Q: What is the target?

A: A HEPN domain-containing protein from Euryarchaeota, possibly just one domain of the full protein. The site is a largely helical surface that mixes nonpolar and charged side chains.

Q: The target sequence is: MFADAISEAYYAMFHAAKSLLALKDIYPKTHTGVVVQFGLQFVNEGLIEELYAKSFAKAQTKREIADYDIYYEPSKEEAESIVEDAERFLVRIKKAIDEMPKSRI
The starting minibinder, our first template, is: MSSFFEALSPSAKRKFRRYRRQKKRLDKEAAAAGDEFSARRIRLKAAIVGLKPAEEVFEGLSLEERLELLKEIFQ

This is the structural model for those sequences.
């Protein structure tokens, strides 16, 4: 149940990040590739604050643990924290899209 | 309806309409949820439904049309 919430949170962030990268014609082939390229293309370029790349990477790590460790039982507090991170991430991505000019990025 | 929609193929239009209906149902379900954590989870599922299919229709769209699509999804 709480592991499912972490997976849902990660995948929401993942698809939002992929959509932004696609605007730059960047199509990473792996989950790690998406996380790394989001940092390089948006955070290192000063377009999005570093805390969002950290939140995204954290969610990826927790989702991987939840997928592979049958004894992993995330707490409610841990799941709530990652769900909140995903919500803030989506709000930030919406703001970034609203600020983008119609011309080539 | 925006210019990105008119640029979609007939099959892409069907996908977009279907996913938009799915997202609308999930948003309604989130509003009816019995607790805040459940509502948040359902809203994240709604976001996945909106974003994942858009990736399937980006091909053939201009940069401006892709941006319009994303703005529509994040409304």
């Amino acid at each position: 149940m709480f592991a499912d919430a972490i997976s849902e949170a990660y995948y929401a962030m993942f698809h939002a990040a992929k959509s932004l990268l696609a605007l730059k014609d960047i199509y990473p082939k792996t989950h790690t590739g998406v996380v790394v390229q989001f940092g390089l293309q948006f955070v290192n370029e000063g377009l999005i604050e570093e805390l969002y790349a950290k939140s995204f990477a954290k969610a990826q790590t927790k989702r991987e643990i939840a997928d592979y460790d049958i004894y992993y039982e995330p707490s409610k507090e841990e799941a709530e924290s990652i769900v909140e991170d995903a919500e803030r991430f989506l709000v930030r991505i919406k703001k970034a899209i609203d600020e983008m000019p119609k011309s080539r990025i | 309806m925006s210019s990105f929609f008119e640029a979609l193929s007939p099959s892409a239009k069907r996908k977009f309409r279907r996913y938009r209906r799915q997202k609308k149902r999930l948003d309604k379900e989130a509003a009816a949820a019995g607790d805040e954590f459940s509502a948040r989870r359902i809203r994240l599922k709604a976001a996945i439904v909106g974003l994942k299919p858009a990736e399937e229709v980006f091909e053939g769209l201009s940069l401006e049309e892709r941006l319009e699509l994303l703005k529509e999804i994040f409304q």
What do the comparisons rest on?

A: Every structure and binding outcome here is computed, not measured. The binder meets the target mainly through its second and third helices. Swaps are always in the binder, and the residues they touch are the target's.

Q: Binder Leu51, in the second helix, rests on target His15 and Ala16. Is predicted binding diminished by Leu51→Pro?

A: Yes, greatly. Pro51 keeps only His15, and nearby packing rearranges. Proline lacks the backbone NH that a helix needs for hydrogen bonding, so it probably distorts this stretch.

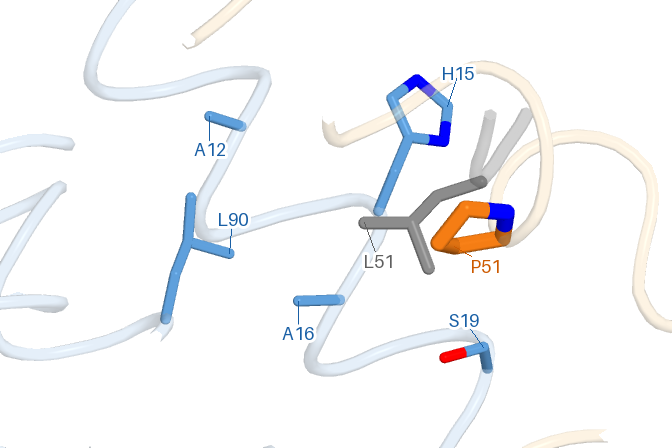
Leu51→Pro near target His15 and Ala16, with the old side chain gray, the new one orange and target residues blue. In every panel, a dashed line is a polar contact in that particular model; a bond that most other predictions lack is treated as absent in the text.

Q: Arg41, in the same helix, touches Ala5 and forms a salt bridge with Glu8. What is the net effect of Arg41→Tyr?

A: Essentially none is predicted, so the template stays. The ring lies against Asp4, Ala5 and Glu8. Either the bridge is worth little or this packing makes up for it.

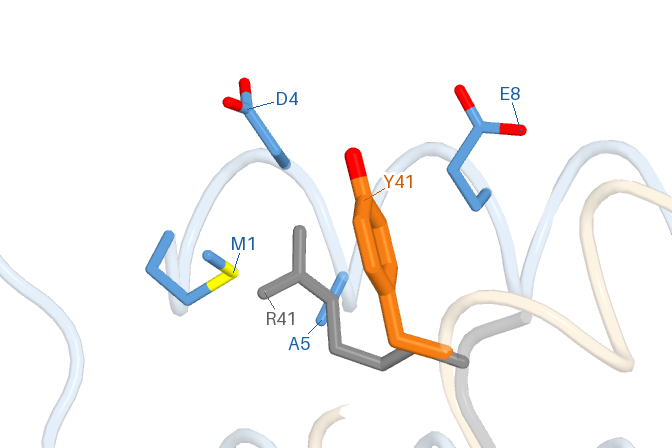
Arg41→Tyr beside target Asp4, Ala5 and Glu8.

Q: One turn along, Lys45 packs and pairs with Glu8. Does Lys45→Arg leave binding intact?

A: Yes, and predicted binding improves, making this mutant the template. Arg45 has the same contacts, so they don't explain the gain. Its broad guanidinium group may engage the carboxylate better than lysine's amine does.

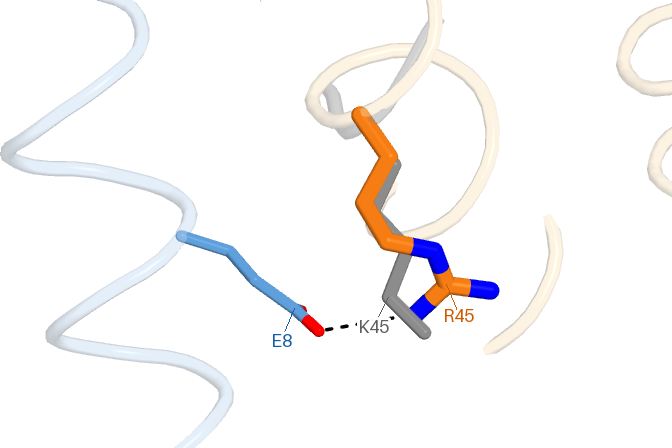
Lys45→Arg beside target Glu8.

Q: Gln75, the binder's last residue, has no steady partner. Does Gln75→Arg diminish binding?

A: No, the prediction is about the same, and the swap is dropped. Arginine finds no lasting partner either.

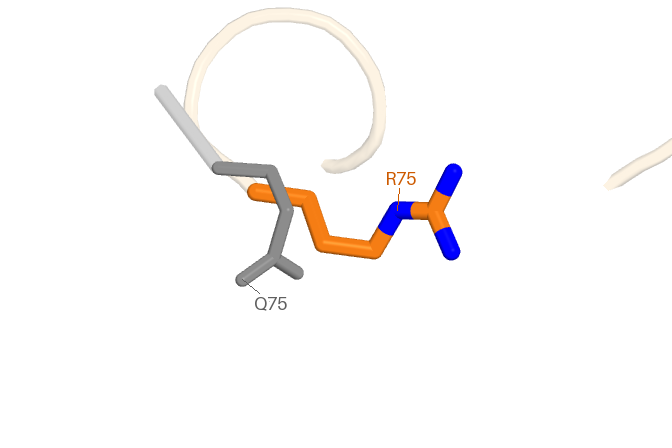
Gln75→Arg, with no target residue near enough to draw.

Q: Phe74, in the third helix, sits against Leu90, Ile93, Lys94 and Ile97. Where does Phe74→Trp leave binding?

A: At a predicted net loss. Tryptophan touches the same residues, so the contacts offer no explanation. The larger ring may fit this mostly nonpolar patch less comfortably.

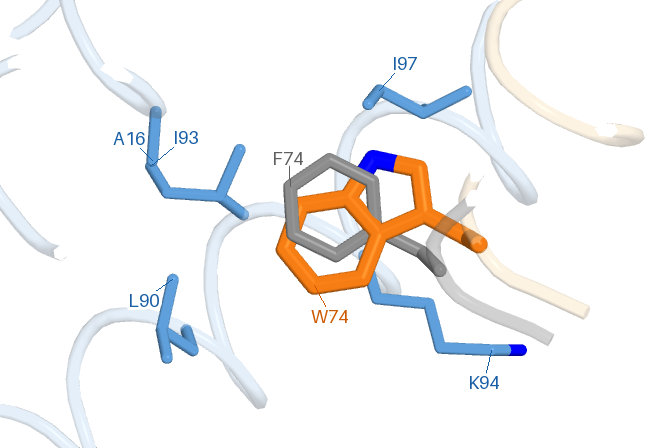
Phe74→Trp among target Leu90, Ile93, Lys94 and Ile97.

Q: Arg41 and Arg45 both pair with Glu8. Is binding intact after Arg41→Lys with Arg45→Leu?

A: No, it is predicted to be impaired. Lys41 keeps Ala5 but pairs with Asp4, while Leu45 has no steady contact. Leaving Glu8 without either partner is a plausible cause, though the swaps can't be separated.

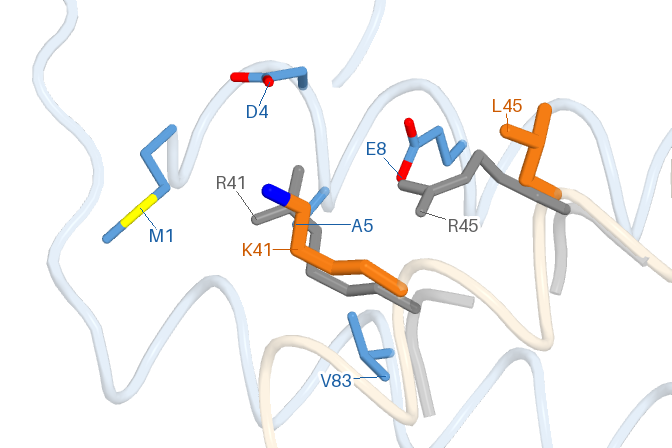
Arg41→Lys and Arg45→Leu near target Asp4, Ala5 and Glu8.

Q: Glu55, in the second helix, hydrogen-bonds to His15 and pairs with Lys18. Arg66, in the third, pairs with Asp25 and hydrogen-bonds to Tyr27 and the Ala22 backbone. Arg41 is still on Ala5 and Glu8. Do Arg41→Ile, Glu55→Arg and Arg66→Pro together diminish binding?

A: Yes, the predicted drop is large. Ile41 packs against Ala5, Glu8 and Val83, Arg55 brings positive charge next to Lys18, and Pro66 only grazes Leu23. Repulsion, lost polar bonds and a strained helix could all contribute.

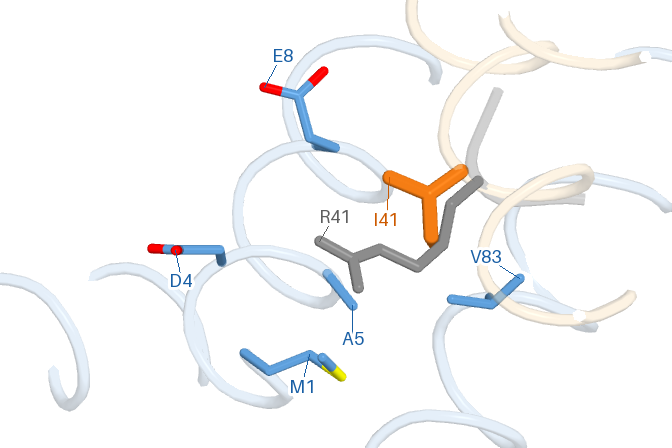
Arg41→Ile near target Ala5, Glu8 and Val83.

Q: In the second helix, Phe37 nestles among Phe2, Ala5, Ala79, Glu80 and Val83, and Lys52 touches His15. In the third, Leu67 meets Leu23 and Met100. What is the net effect of Phe37→Arg, Lys52→Asn and Leu67→Arg?

A: A large predicted loss. Asn52 keeps His15. Arg37 pairs with Glu80 but approaches the like-charged Lys76, and Arg67 hydrogen-bonds to the backbone of Ile97 and Asp98. These polar links probably cannot replace the nonpolar packing given up.

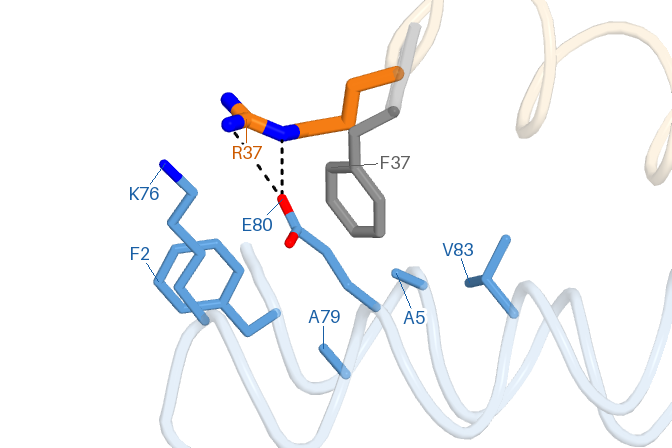
Phe37→Arg near target Phe2, Lys76, Glu80 and Val83.

Q: Leu44, in the second helix, fits against Ala9, Ala12, Val83 and Ala86. Does Leu44→Ile leave binding intact?

A: No, predicted binding falls sharply. Ile44 keeps Ala9 and Val83 but trades Ala12 and Ala86 for Glu8 and Glu87. Isoleucine branches closer to the backbone, so it probably cannot fill the alanine-lined hollow as leucine does.

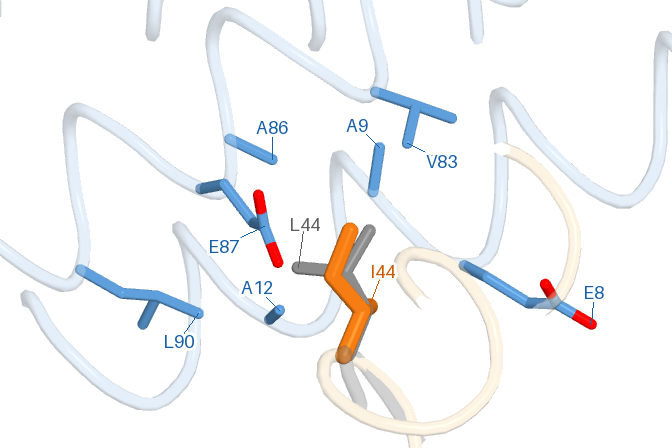
Leu44→Ile among target Ala9, Ala12, Val83 and Ala86.

Q: Take Phe37 in its nonpolar patch, Lys52 on His15, and Glu55 on His15 and Lys18. Is binding diminished by Phe37→His, Lys52→Tyr and Glu55→Asn?

A: Yes, heavily in the prediction. The mutant has no reliable placement on the target, so its contacts can't be read and no single swap can be blamed.

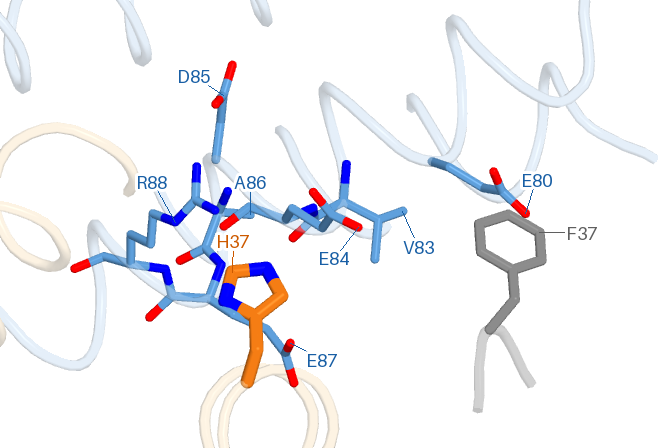
Phe37→His, with the mutant overlaid on the earlier design's pose, near target Glu80, Val83 and Glu87.

Q: Arg45 pairs with Glu8, loop residue Phe58 covers Ser19 and Ala22, and Glu64 in the third helix brushes Lys102. What do Arg45→Tyr, Phe58→Gly and Glu64→Gln do overall?

A: They bring a large predicted loss. None of the new residues holds a steady contact, and the binder shifts position. Removing a salt bridge and an aromatic contact together may loosen its seating.

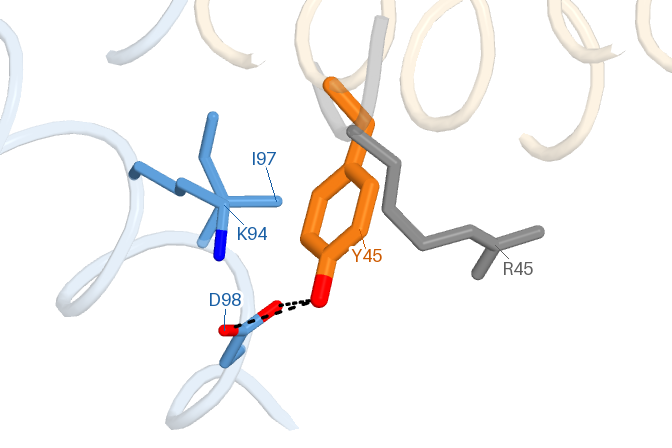
Arg45→Tyr, with the old binder overlaid on the new pose, near target Lys94, Ile97 and Asp98.

Q: Lys28, in the first helix, has no steady partner. Leu51 touches His15 and Ala16, and Leu67 touches Leu23 and Met100. Does binding hold up under Lys28→Ala, Leu51→Ala and Leu67→Ile?

A: Yes, and it is predicted to improve, so all three enter the template. Ala28 stays off the interface and Ile67 keeps Met100. Ala51 keeps His15 and gains a backbone hydrogen bond to Ser19, which binder Ala54 now touches too. A small residue may let the helix settle closer, though credit is shared. Alanine gives up Ala16 just as proline did, which suggests proline's trouble lay in the backbone.

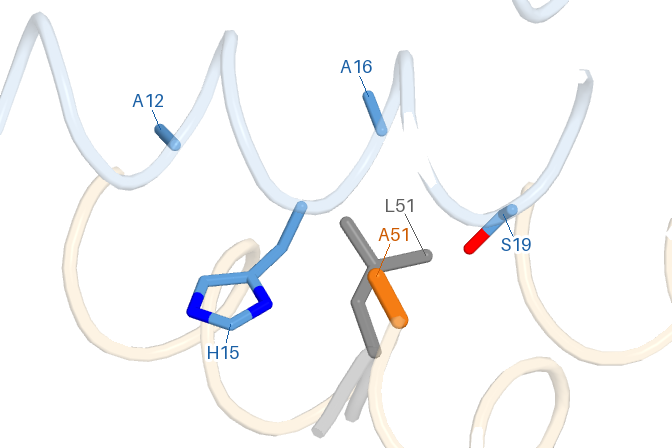
Leu51→Ala near target His15, Ala16 and Ser19.

Q: Arg66 pairs with Asp25 and hydrogen-bonds to the Ala22 backbone. Is binding diminished in the Arg66→Ala mutant?

A: Yes, it is predicted to weaken. Ala66 loses both links and scarcely reaches Leu23. Since alanine suits helices, the missing polar bonds are the likely cost.

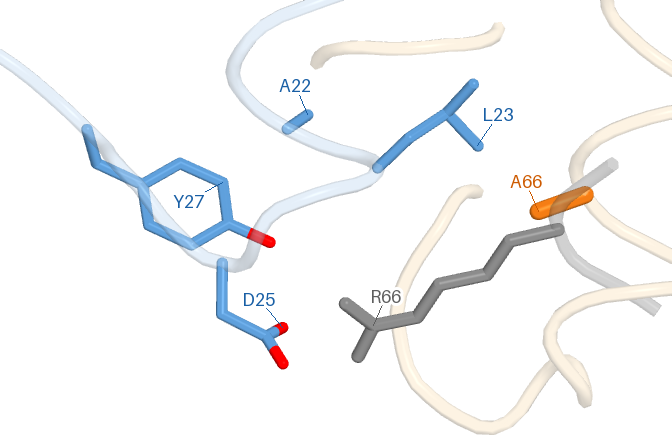
Arg66→Ala near target Ala22, Leu23 and Asp25.

Q: Pro53 lies in the second helix without a steady partner, and Glu55 engages His15 and Lys18. What is the net effect of Pro53→Val with Glu55→Gln?

A: A predicted net gain, and both swaps are carried forward. Val53 also stays clear of the target. Gln55 gives up His15 and replaces the Lys18 salt bridge with a hydrogen bond, while binder Arg40 gains a bridge to Glu84. Removing proline may steady the helix, but neither swap appears alone.

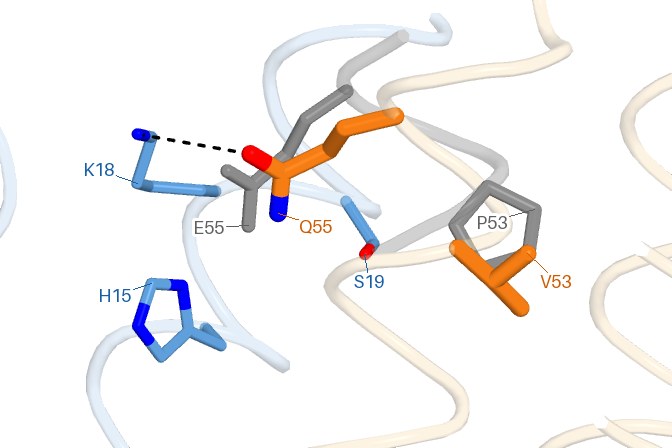
Glu55→Gln and Pro53→Val near target His15, Lys18 and Ser19.

Q: Now Arg41 meets Ala5 and Glu8, Lys52 touches His15, and Gln55 bonds to Lys18. Do Arg41→Leu, Lys52→Ile and Gln55→Tyr leave binding intact?

A: Yes, predicted binding is essentially untouched, and the template stays. Leu41 keeps Ala5, Ile52 keeps His15, and Tyr55 spreads over Lys18, Ala22 and Tyr27. That packing may offset lost salt bridges, including those from binder Arg40 to Glu84 and binder Arg43 to Glu87.

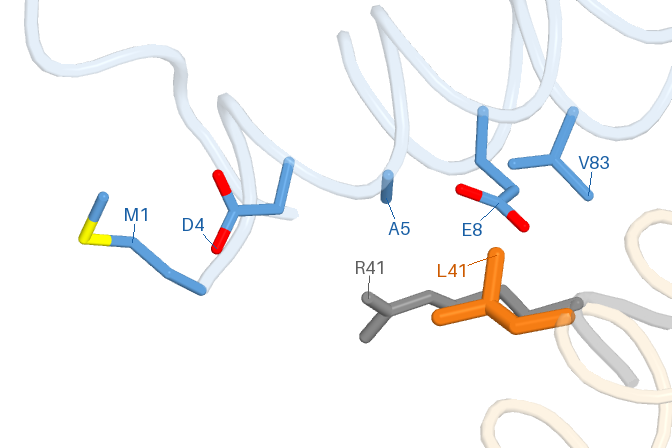
Arg41→Leu near target Ala5 and Glu8.

Q: Glu6 is in a loop with no steady partner, Arg41 meets Ala5 and Glu8, and Leu63 in the third helix rests on Leu23 and Ile105. Do Glu6→Arg, Arg41→Leu and Leu63→Glu diminish binding?

A: No, it is predicted to be undiminished, but no better, so they are not kept. Arg6 finds no partner, Leu41 holds Ala5, and the same Arg40 and Arg43 bridges disappear. Glu63 trades its packing for a salt bridge with Arg104, which may compensate.

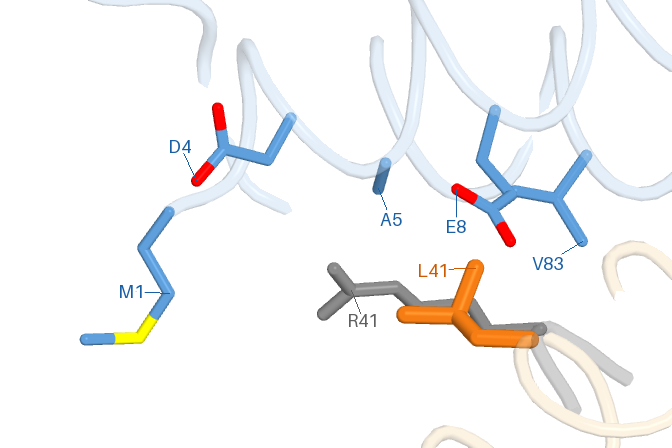
Arg41→Leu beside target Asp4, Ala5 and Glu8.

Q: Leu8, in the same binder loop, has no lasting target contact. What is the net effect of Leu8→Met?

A: None to speak of in the prediction, so the template stands. Methionine stays off the interface too.

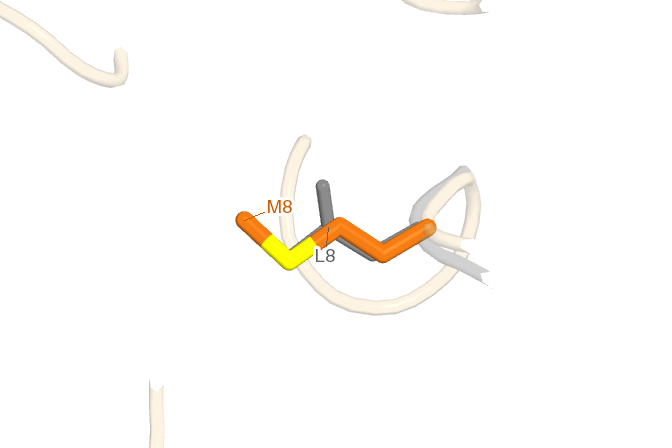
Leu8→Met, with no target residue within drawing range.

Q: Which design comes out best overall?

A: The template carrying Lys28→Ala, Lys45→Arg, Leu51→Ala, Pro53→Val, Glu55→Gln and Leu67→Ile. It is predicted to bind far better than the start, with a confidently modelled interface.

Its sequence is: MSSFFEALSPSAKRKFRRYRRQKKRLDAEAAAAGDEFSARRIRLRAAIVGAKVAQEVFEGLSLEERIELLKEIFQ

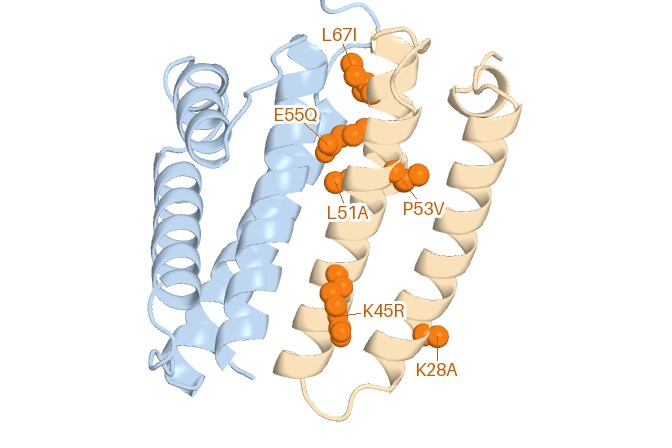
The final complex, with the target pale blue, the binder pale orange and side chains that differ from the start as orange spheres.

Q: What does this target want from a binder?

A: The predictions favor closely fitted nonpolar side chains: leucine at binder position 44, between target Ala12 and Val83, and phenylalanine at 74, against Leu90, Ile93 and Ile97. Phe37, Phe58 and an aliphatic residue at 67 also look worth keeping, though that evidence comes from combined swaps. Binder Ile48 and Leu70 add packing but are never varied.

Around this core, they favor arginine at 45 facing target Glu8 and at 66 facing Asp25. Alanine at 51, valine at 53 and glutamine at 55 are favored in combination, while position 41 accepts arginine, tyrosine or leucine.

They disfavor proline in the contacting helices, isoleucine at 44 and tryptophan at 74. Less certainly, they argue against charged residues at 37 or 67 and a positive charge beside target Lys18.